Researcher: What surface does this nanobody cover on bacterial large ribosomal subunit protein bL21?

The target sequence is MEFAVIKTGGKQYKVSVGDSVNIEKMRGEFKEGDKITFDKVLLVDNGKDTTTIGTPYIDGAKVEAVLEKIGRAKKVIVIKYKQKSRYFKKNGHRQPFFKVKIAAIV

The starting nanobody is EVQLVESGGGLVQAGGSLGLSCSASGLISSILTMGWYRQAPGKQREFVARINRRGMTFYADTVKGRFTISRDNAKNTVYLQMNSLKPEDTAVYYCSSIDDNLREYWGQGTLVTVSS

The two are predicted to dock like this:
Amino acid sequence: MEFAVIKTGGKQYKVSVGDSVNIEKMRGEFKEGDKITFDKVLLVDNGKDTTTIGTPYIDGAKVEAVLEKIGRAKKVIVIKYKQKSRYFKKNGHRQPFFKVKIAAIV
Amino acid sequence: EVQLVESGGGLVQAGGSLGLSCSASGLISSILTMGWYRQAPGKQREFVARINRRGMTFYADTVKGRFTISRDNAKNTVYLQMNSLKPEDTAVYYCSSIDDNLREYWGQGTLVTVSS
């Protein structure tokens, strides 16, 4: 299977053309449908006989993707009960993410 | 926009060879990748081979070692040389491309039939 390894947001992702991948939200203004270019490509495997390895990045290599969804992780709700009183404490914390569709390894 | 026209399909005996070609026209300077997918009756369309504008080639596991993709930049044409053909390679083969706005383009397909 052909693939590339990209680095974004301090994390690495193994991707193939056609994959939908959840990544950490990138800084800036984005909307669904936007083109996203990943230019930090560590490795490309052609699915046959060639693996190209960057030092640390492969010069000129790019992975092109379409931003499919801007989402947030589900809320975490914490409920506490104390002996002499009843109270309900609700904590909402949601981490943003991007869901991207990999369109091309260039 | 980009238009893609395939040619070269036909009937071939198992173990034989066949070459496909795909000519691109229109806004060809925008093309990032060109390649081939195939679809057998009742099956999902599957990736076969791809070449990007930097000249890197990519292959599906099912065809590596038997198929070779190449490009003639002067003619804006991509070729798929298919060797050691098997009945399992019987499918409609589609040329495909992606432009720099990540829009997908498809040809009408060419039938390859491999008889045993």

Modeller: It covers strands bearing target V44, V66 and A103 to V106, plus loops around E2 and N46. Numbering runs sequentially along each chain, without an antibody scheme. All structures and binding outcomes here are predictions, untested by experiment.

Researcher: Suppose someone swaps F to P at binder position 58, in CDR2. Is that an upgrade?

Modeller: No, a large predicted downgrade. F58 lies against target E2, V44, N46 and I105, while proline reaches only E2. Neighbouring binder Y59 also loses its backbone hydrogen bond to target N46, suggesting that proline disturbs the backbone as well as removing a broad packing surface.

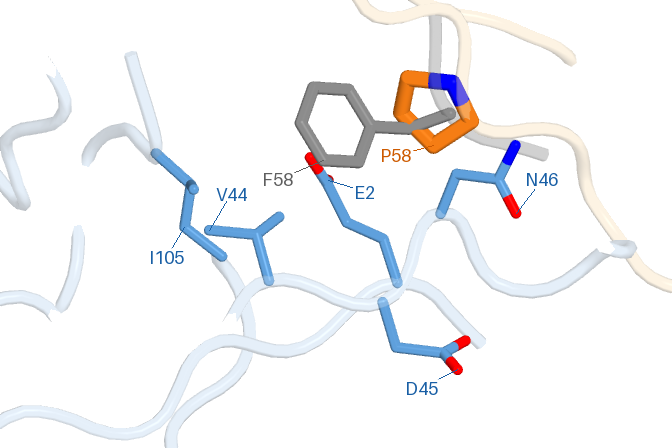
F to P at position 58, with the old side chain gray, the new one orange and target E2, V44, N46 and I105 blue. Here and below, any dashes link polar atoms that lie close in one sampled model; the description keeps to bonds found in a majority of the models.

Researcher: What is expected from T to V at position 33, in CDR1, with T to H at position 57, in CDR2?

Modeller: Likely impaired binding relative to the parent sequence. Position 33 grazes target A104, adding I105 as valine, and position 57 brushes target N46 either way. These faint contacts don't explain the loss.

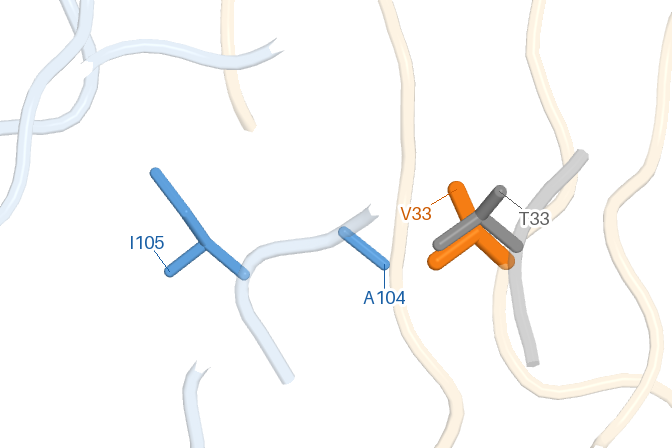
T to V at position 33, beside target A104 and I105.

Researcher: Does Y to W at position 59, in CDR2, improve binding?

Modeller: Yes, a predicted improvement, and this variant becomes the parent sequence. Both residues bond backbone to backbone with target N46 and rest against K48. The larger ring may cover that lysine's hydrocarbon stem better. Binder R54 also gains a hydrogen bond to the backbone of target V106.

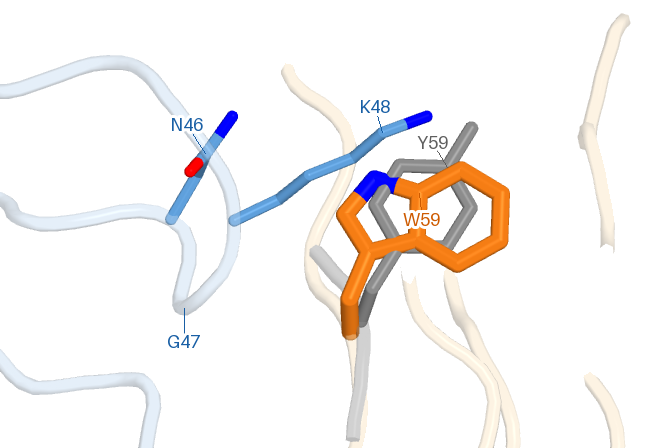
Y to W at position 59, beside target N46, G47 and K48.

Researcher: Would F to P at position 58 with L to D at position 102, in CDR3, be an upgrade?

Modeller: No, a steep computed downgrade, with no reliable placement on the target. In the parent sequence, L102 nestles among target K35, E64, A65, V66 and A103. Aspartate probably suits that largely nonpolar contact poorly, but the proline is already damaging alone.

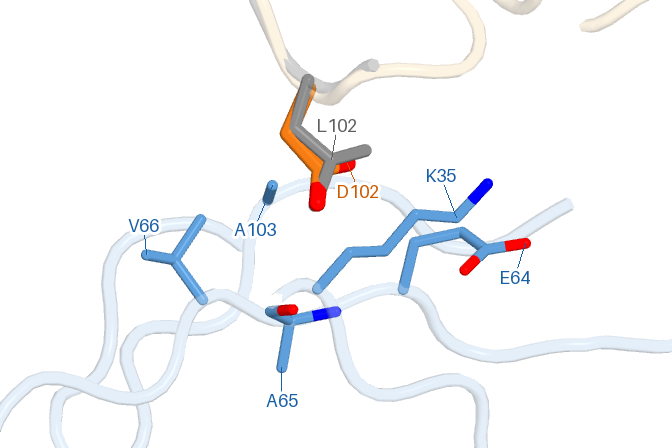
L to D at position 102, overlaid on the parent pose near target E64, V66 and A103.

Researcher: What is the outlook for N to M at position 52, in CDR2?

Modeller: Binding is likely much impaired. N52 touches target V106 and hydrogen bonds to the backbone of I105. Methionine is longer and lacks the amide for that bond, which may be why no dependable pose emerges.

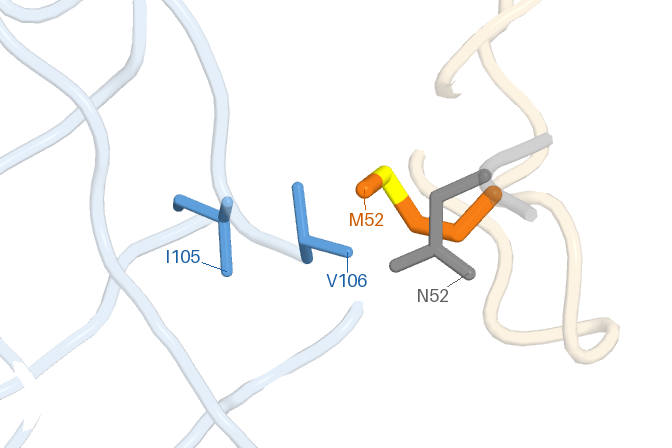
N to M at position 52, overlaid on the parent pose near target I105 and V106.

Researcher: Is L to R at position 32, in CDR1, with R to G at position 50, in CDR2, an improvement?

Modeller: No, a major predicted regression, leaving the pose uncertain. Binder L32 normally meets target V106, while R50 forms a salt bridge with target E2 and leans on V17. Either adding charge beside valine or deleting the salt bridge could be responsible.

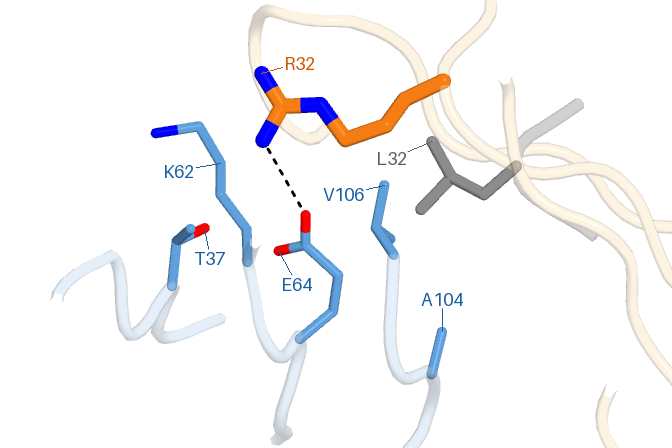
L to R at position 32, with target E64, A104 and V106.

Researcher: Suppose the mutation is R to G at position 54, in CDR2. An upgrade?

Modeller: No, a large modelled downgrade. R54 hydrogen bonds to the backbones of target D59 and V106 and lies against G60 and V106. Glycine holds no lasting contact, binder N52 loses its bond to target I105, and binder M56 leaves target V44. Glycine's flexibility may loosen the loop.

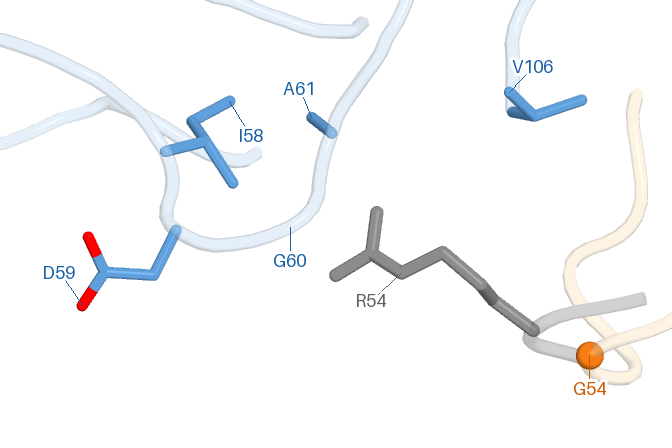
R to G at position 54, with target D59, G60 and V106.

Researcher: What is expected from L to I at position 32?

Modeller: Binding is likely comparable, so the parent sequence stays. Both side chains contact target V106, and their similar size and hydrophobicity presumably serve equally well.

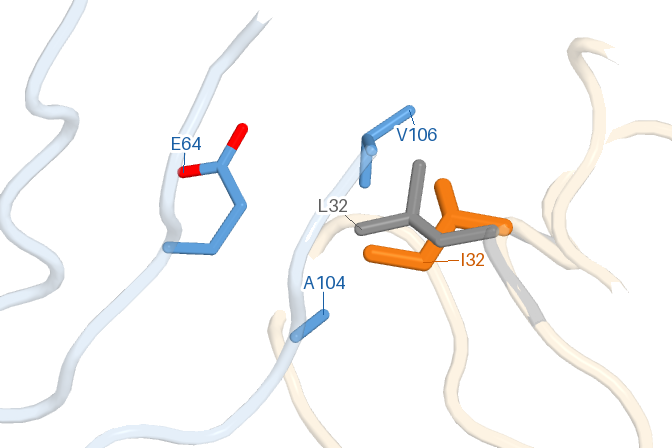
L to I at position 32, with target E64, A104 and V106.

Researcher: Does W to F at position 59 improve binding?

Modeller: No, it is predicted to be neither better nor worse. Phenylalanine keeps the backbone bond to target N46 and the packing against K48, which gains a hydrogen bond with the backbone of binder F67. Ring size alone therefore cannot explain tryptophan's advantage over tyrosine. W59 stays.

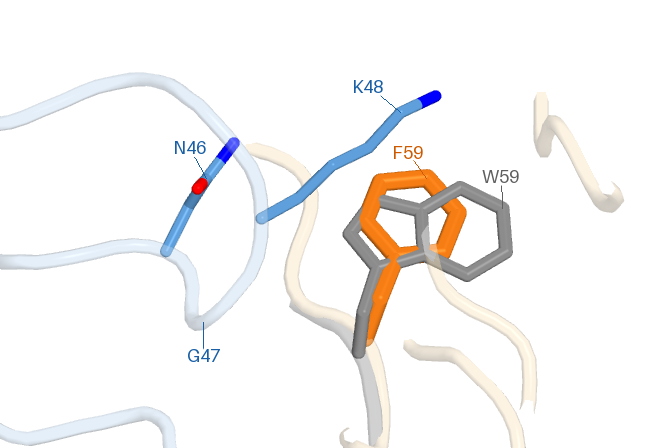
W to F at position 59, beside target N46, G47 and K48.

Researcher: Would F to N at position 58 with W to R at position 59 be an upgrade?

Modeller: No, a severe predicted downgrade, without a trustworthy pose. Polar side chains replace the rings that cover target V44, I105 and K48. Lost nonpolar packing is a plausible cause, though the two effects cannot be separated.

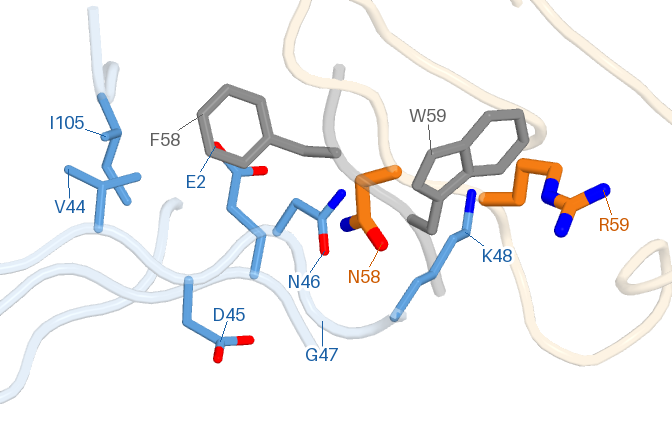
F to N at position 58 and W to R at position 59, with target V44, N46, K48 and I105.

Researcher: How should T to E at position 57 with F to Y at position 58 fare?

Modeller: Binding is likely greatly impaired. Position 57 still skims target N46, and tyrosine keeps phenylalanine's partners, although binder R54 stops packing against target V106. The contacts explain little, but the added charge or hydroxyl may be costly to shield from water.

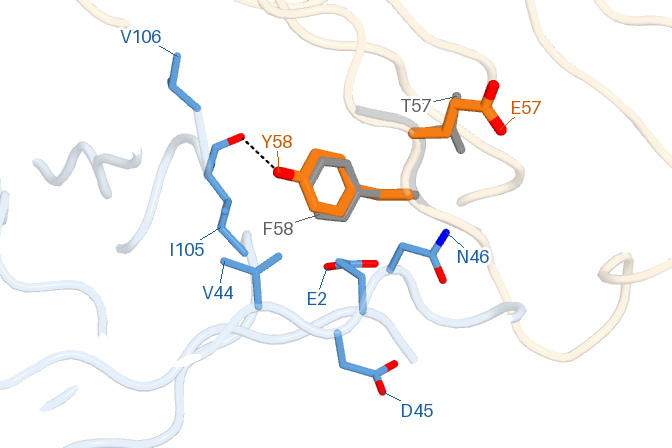
T to E at position 57 and F to Y at position 58, with target E2, V44, N46 and I105.

Researcher: Is R to D at position 54 with I to V at position 98, in CDR3, an improvement?

Modeller: Yes, a computed improvement, and both mutations enter the parent sequence. D54 gives up arginine's contacts and binder M56 leaves target V44, while position 98 still grazes target A103. Binder F47 now meets target M1, and binder W59 adds a backbone bond to target E2.

Neither mutation can take sole credit, but arginine's contacts appear dispensable. Unlike the glycine variant, this one preserves the bond from binder N52 to target I105.

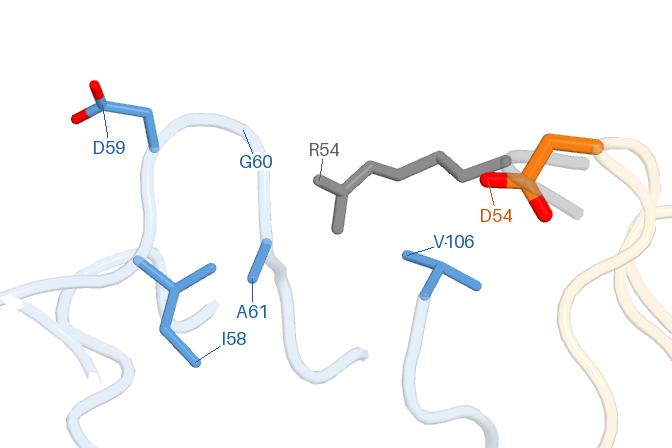
R to D at position 54, with target D59, G60 and V106.

Researcher: Suppose F to G at position 58 comes with V to I at position 98. An upgrade?

Modeller: No, a large predicted downgrade, with no settled pose. Isoleucine restores an earlier residue that hardly reaches target A103. Glycine removes the whole ring covering target V44 and I105, making it the likelier cause.

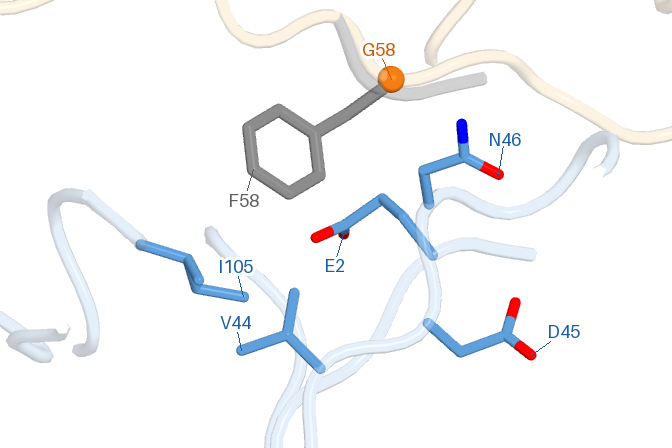
F to G at position 58, overlaid on the parent pose near target V44, N46 and I105.

Researcher: What is the expected outcome of F to D at position 58 alone?

Modeller: Likely severely impaired binding, and the nanobody cannot be placed with confidence. Aspartate would put a short, negative side chain beside hydrophobic target V44 and I105 and acidic E2, probably trading packing for repulsion.

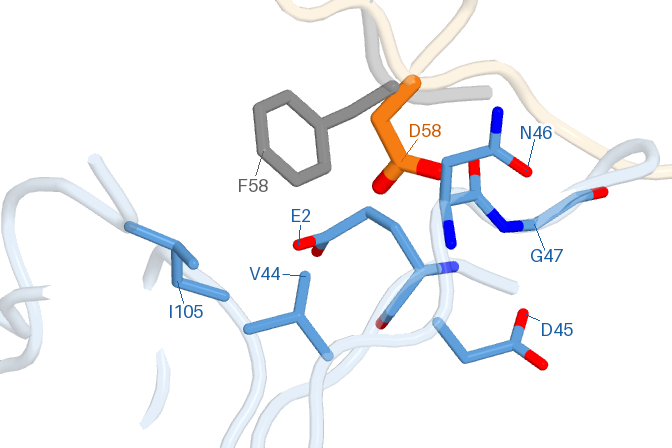
F to D at position 58, overlaid on the parent pose near target E2, V44 and I105.

Researcher: Does L to I at position 32 with F to Y at position 58 improve binding?

Modeller: No, a modelled regression. I32 only brushes target A104 and V106, while Y58 retains phenylalanine's partners. Isoleucine is neutral in the earlier parent sequence, which casts suspicion on tyrosine's hydroxyl, but the looser contact at position 32 may contribute.

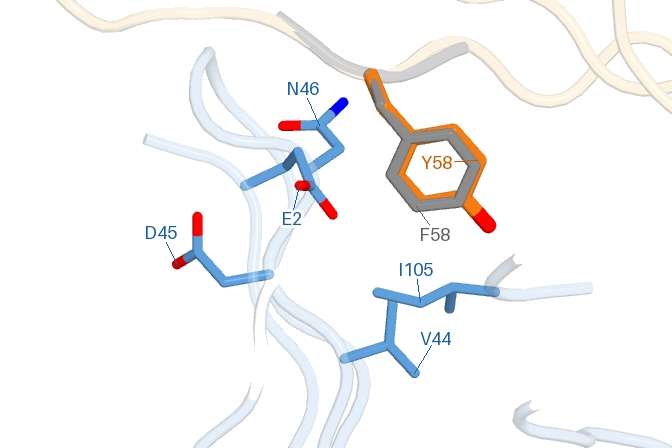
F to Y at position 58, with target E2, V44, N46 and I105.

Researcher: Would V to L at position 98 with L to R at position 102 be an upgrade?

Modeller: No, a heavy predicted downgrade, lacking a reliable pose. V98 scarcely meets target A103, whereas L102 sits against the patch around target V66. A long, charged arginine probably fits poorly there, near target K35, though the other mutation may matter too.

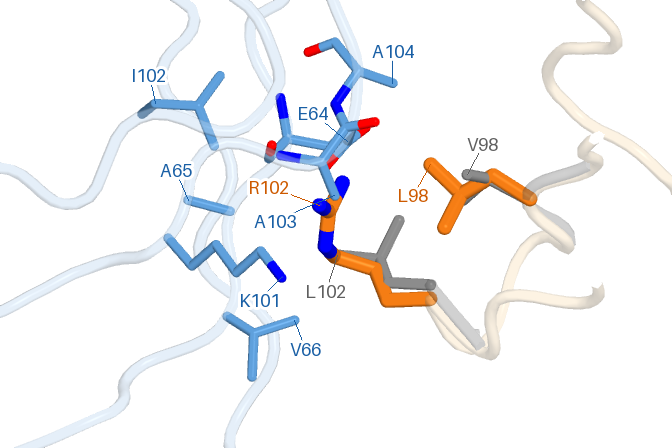
V to L at position 98 and L to R at position 102, overlaid on the parent pose near target E64, V66 and A103.

Researcher: How should L to Y at position 32 compare with the parent sequence?

Modeller: Binding is likely impaired. Tyrosine keeps target V106, adds packing against A104 and E64, and hydrogen bonds to E64. Those gains don't explain the decline, though they show that extra contacts need not make a better design.

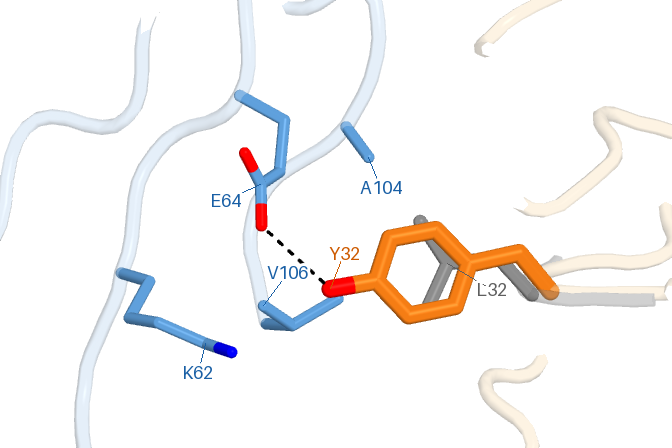
L to Y at position 32, with target E64, A104 and V106.

Researcher: Is T to R at position 33 with L to F at position 102 an improvement?

Modeller: No, a large computed regression, in a different pose. F102 abandons leucine's patch for one including target V44, T52 and I58. Where T33 only skims target A104, R33 bonds to the backbones of target G60 and V106 but sits near the like charge of K62. Either bulkier residue may be incompatible with the earlier fit.

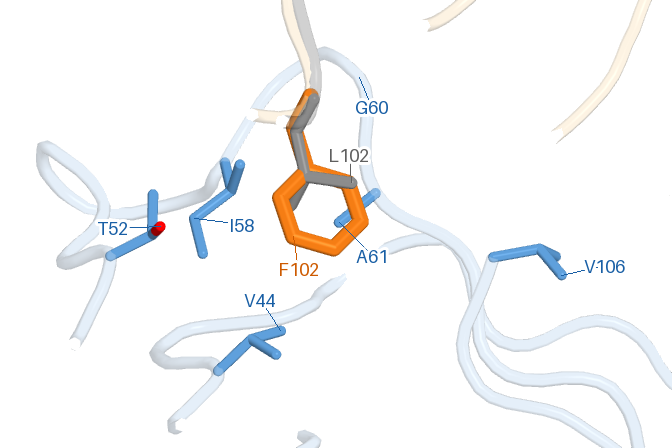
L to F at position 102, with the old binder overlaid on the new pose near target V44, T52 and I58.

Researcher: Suppose T to S at position 33 accompanies D to Y at position 100, in CDR3. An upgrade?

Modeller: No, a sharp predicted downgrade. The backbone of D100 bonds to target K35, but neither new residue keeps a steady contact. The pose shifts, separating binder F47 from target M1 and binder N52 from target V106. Since the lost bond uses the binder's backbone, an altered loop shape is one possible cause.

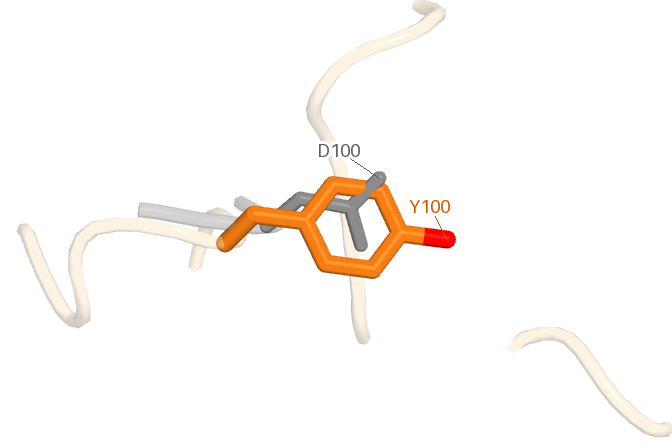
D to Y at position 100, with the old binder overlaid on the new pose.

Researcher: Which design comes out best overall?

Modeller: The one carrying R to D at position 54, Y to W at position 59 and I to V at position 98. It is predicted to bind better than the starting nanobody, with a confidently modelled interface.

Its sequence is EVQLVESGGGLVQAGGSLGLSCSASGLISSILTMGWYRQAPGKQREFVARINRDGMTFWADTVKGRFTISRDNAKNTVYLQMNSLKPEDTAVYYCSSVDDNLREYWGQGTLVTVSS

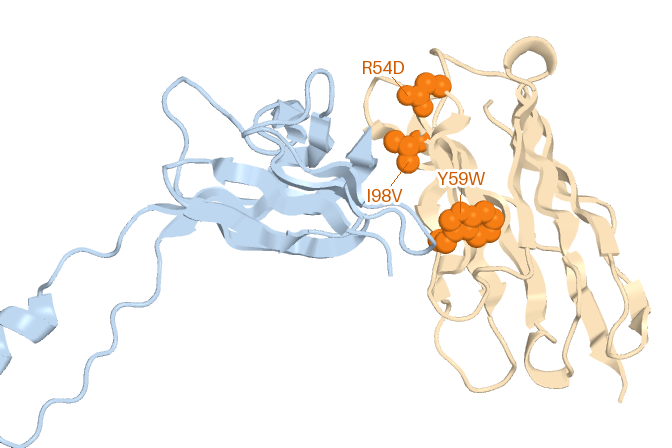
The whole final complex, with the target pale blue, the binder pale orange and side chains that differ from the start as orange spheres.

Researcher: What does this target want from a binder?

Modeller: The predictions favor two hydrophobic anchors, binder F58 against target V44 and I105, and binder L102 against the patch around target V66. The case for F58 is firmer, since L102 changes only alongside other mutations. They also favor tryptophan or phenylalanine at position 59 beside target K48, and a leucine-sized aliphatic residue at position 32 against target V106.

Among polar contacts, they favor binder N52 bonding to the backbone of target I105. The best design also retains the salt bridge from binder R50 to target E2 and the backbone bond from binder D100 to target K35, though neither is tested alone. Position 54 needs no direct contact, at least as aspartate paired with V98.

The predictions argue against proline, glycine or polar residues at position 58, where even tyrosine appears only in poorer variants. They also discourage methionine at 52, glycine at 54, tyrosine at 32 and, more tentatively, charge or extra bulk at 102.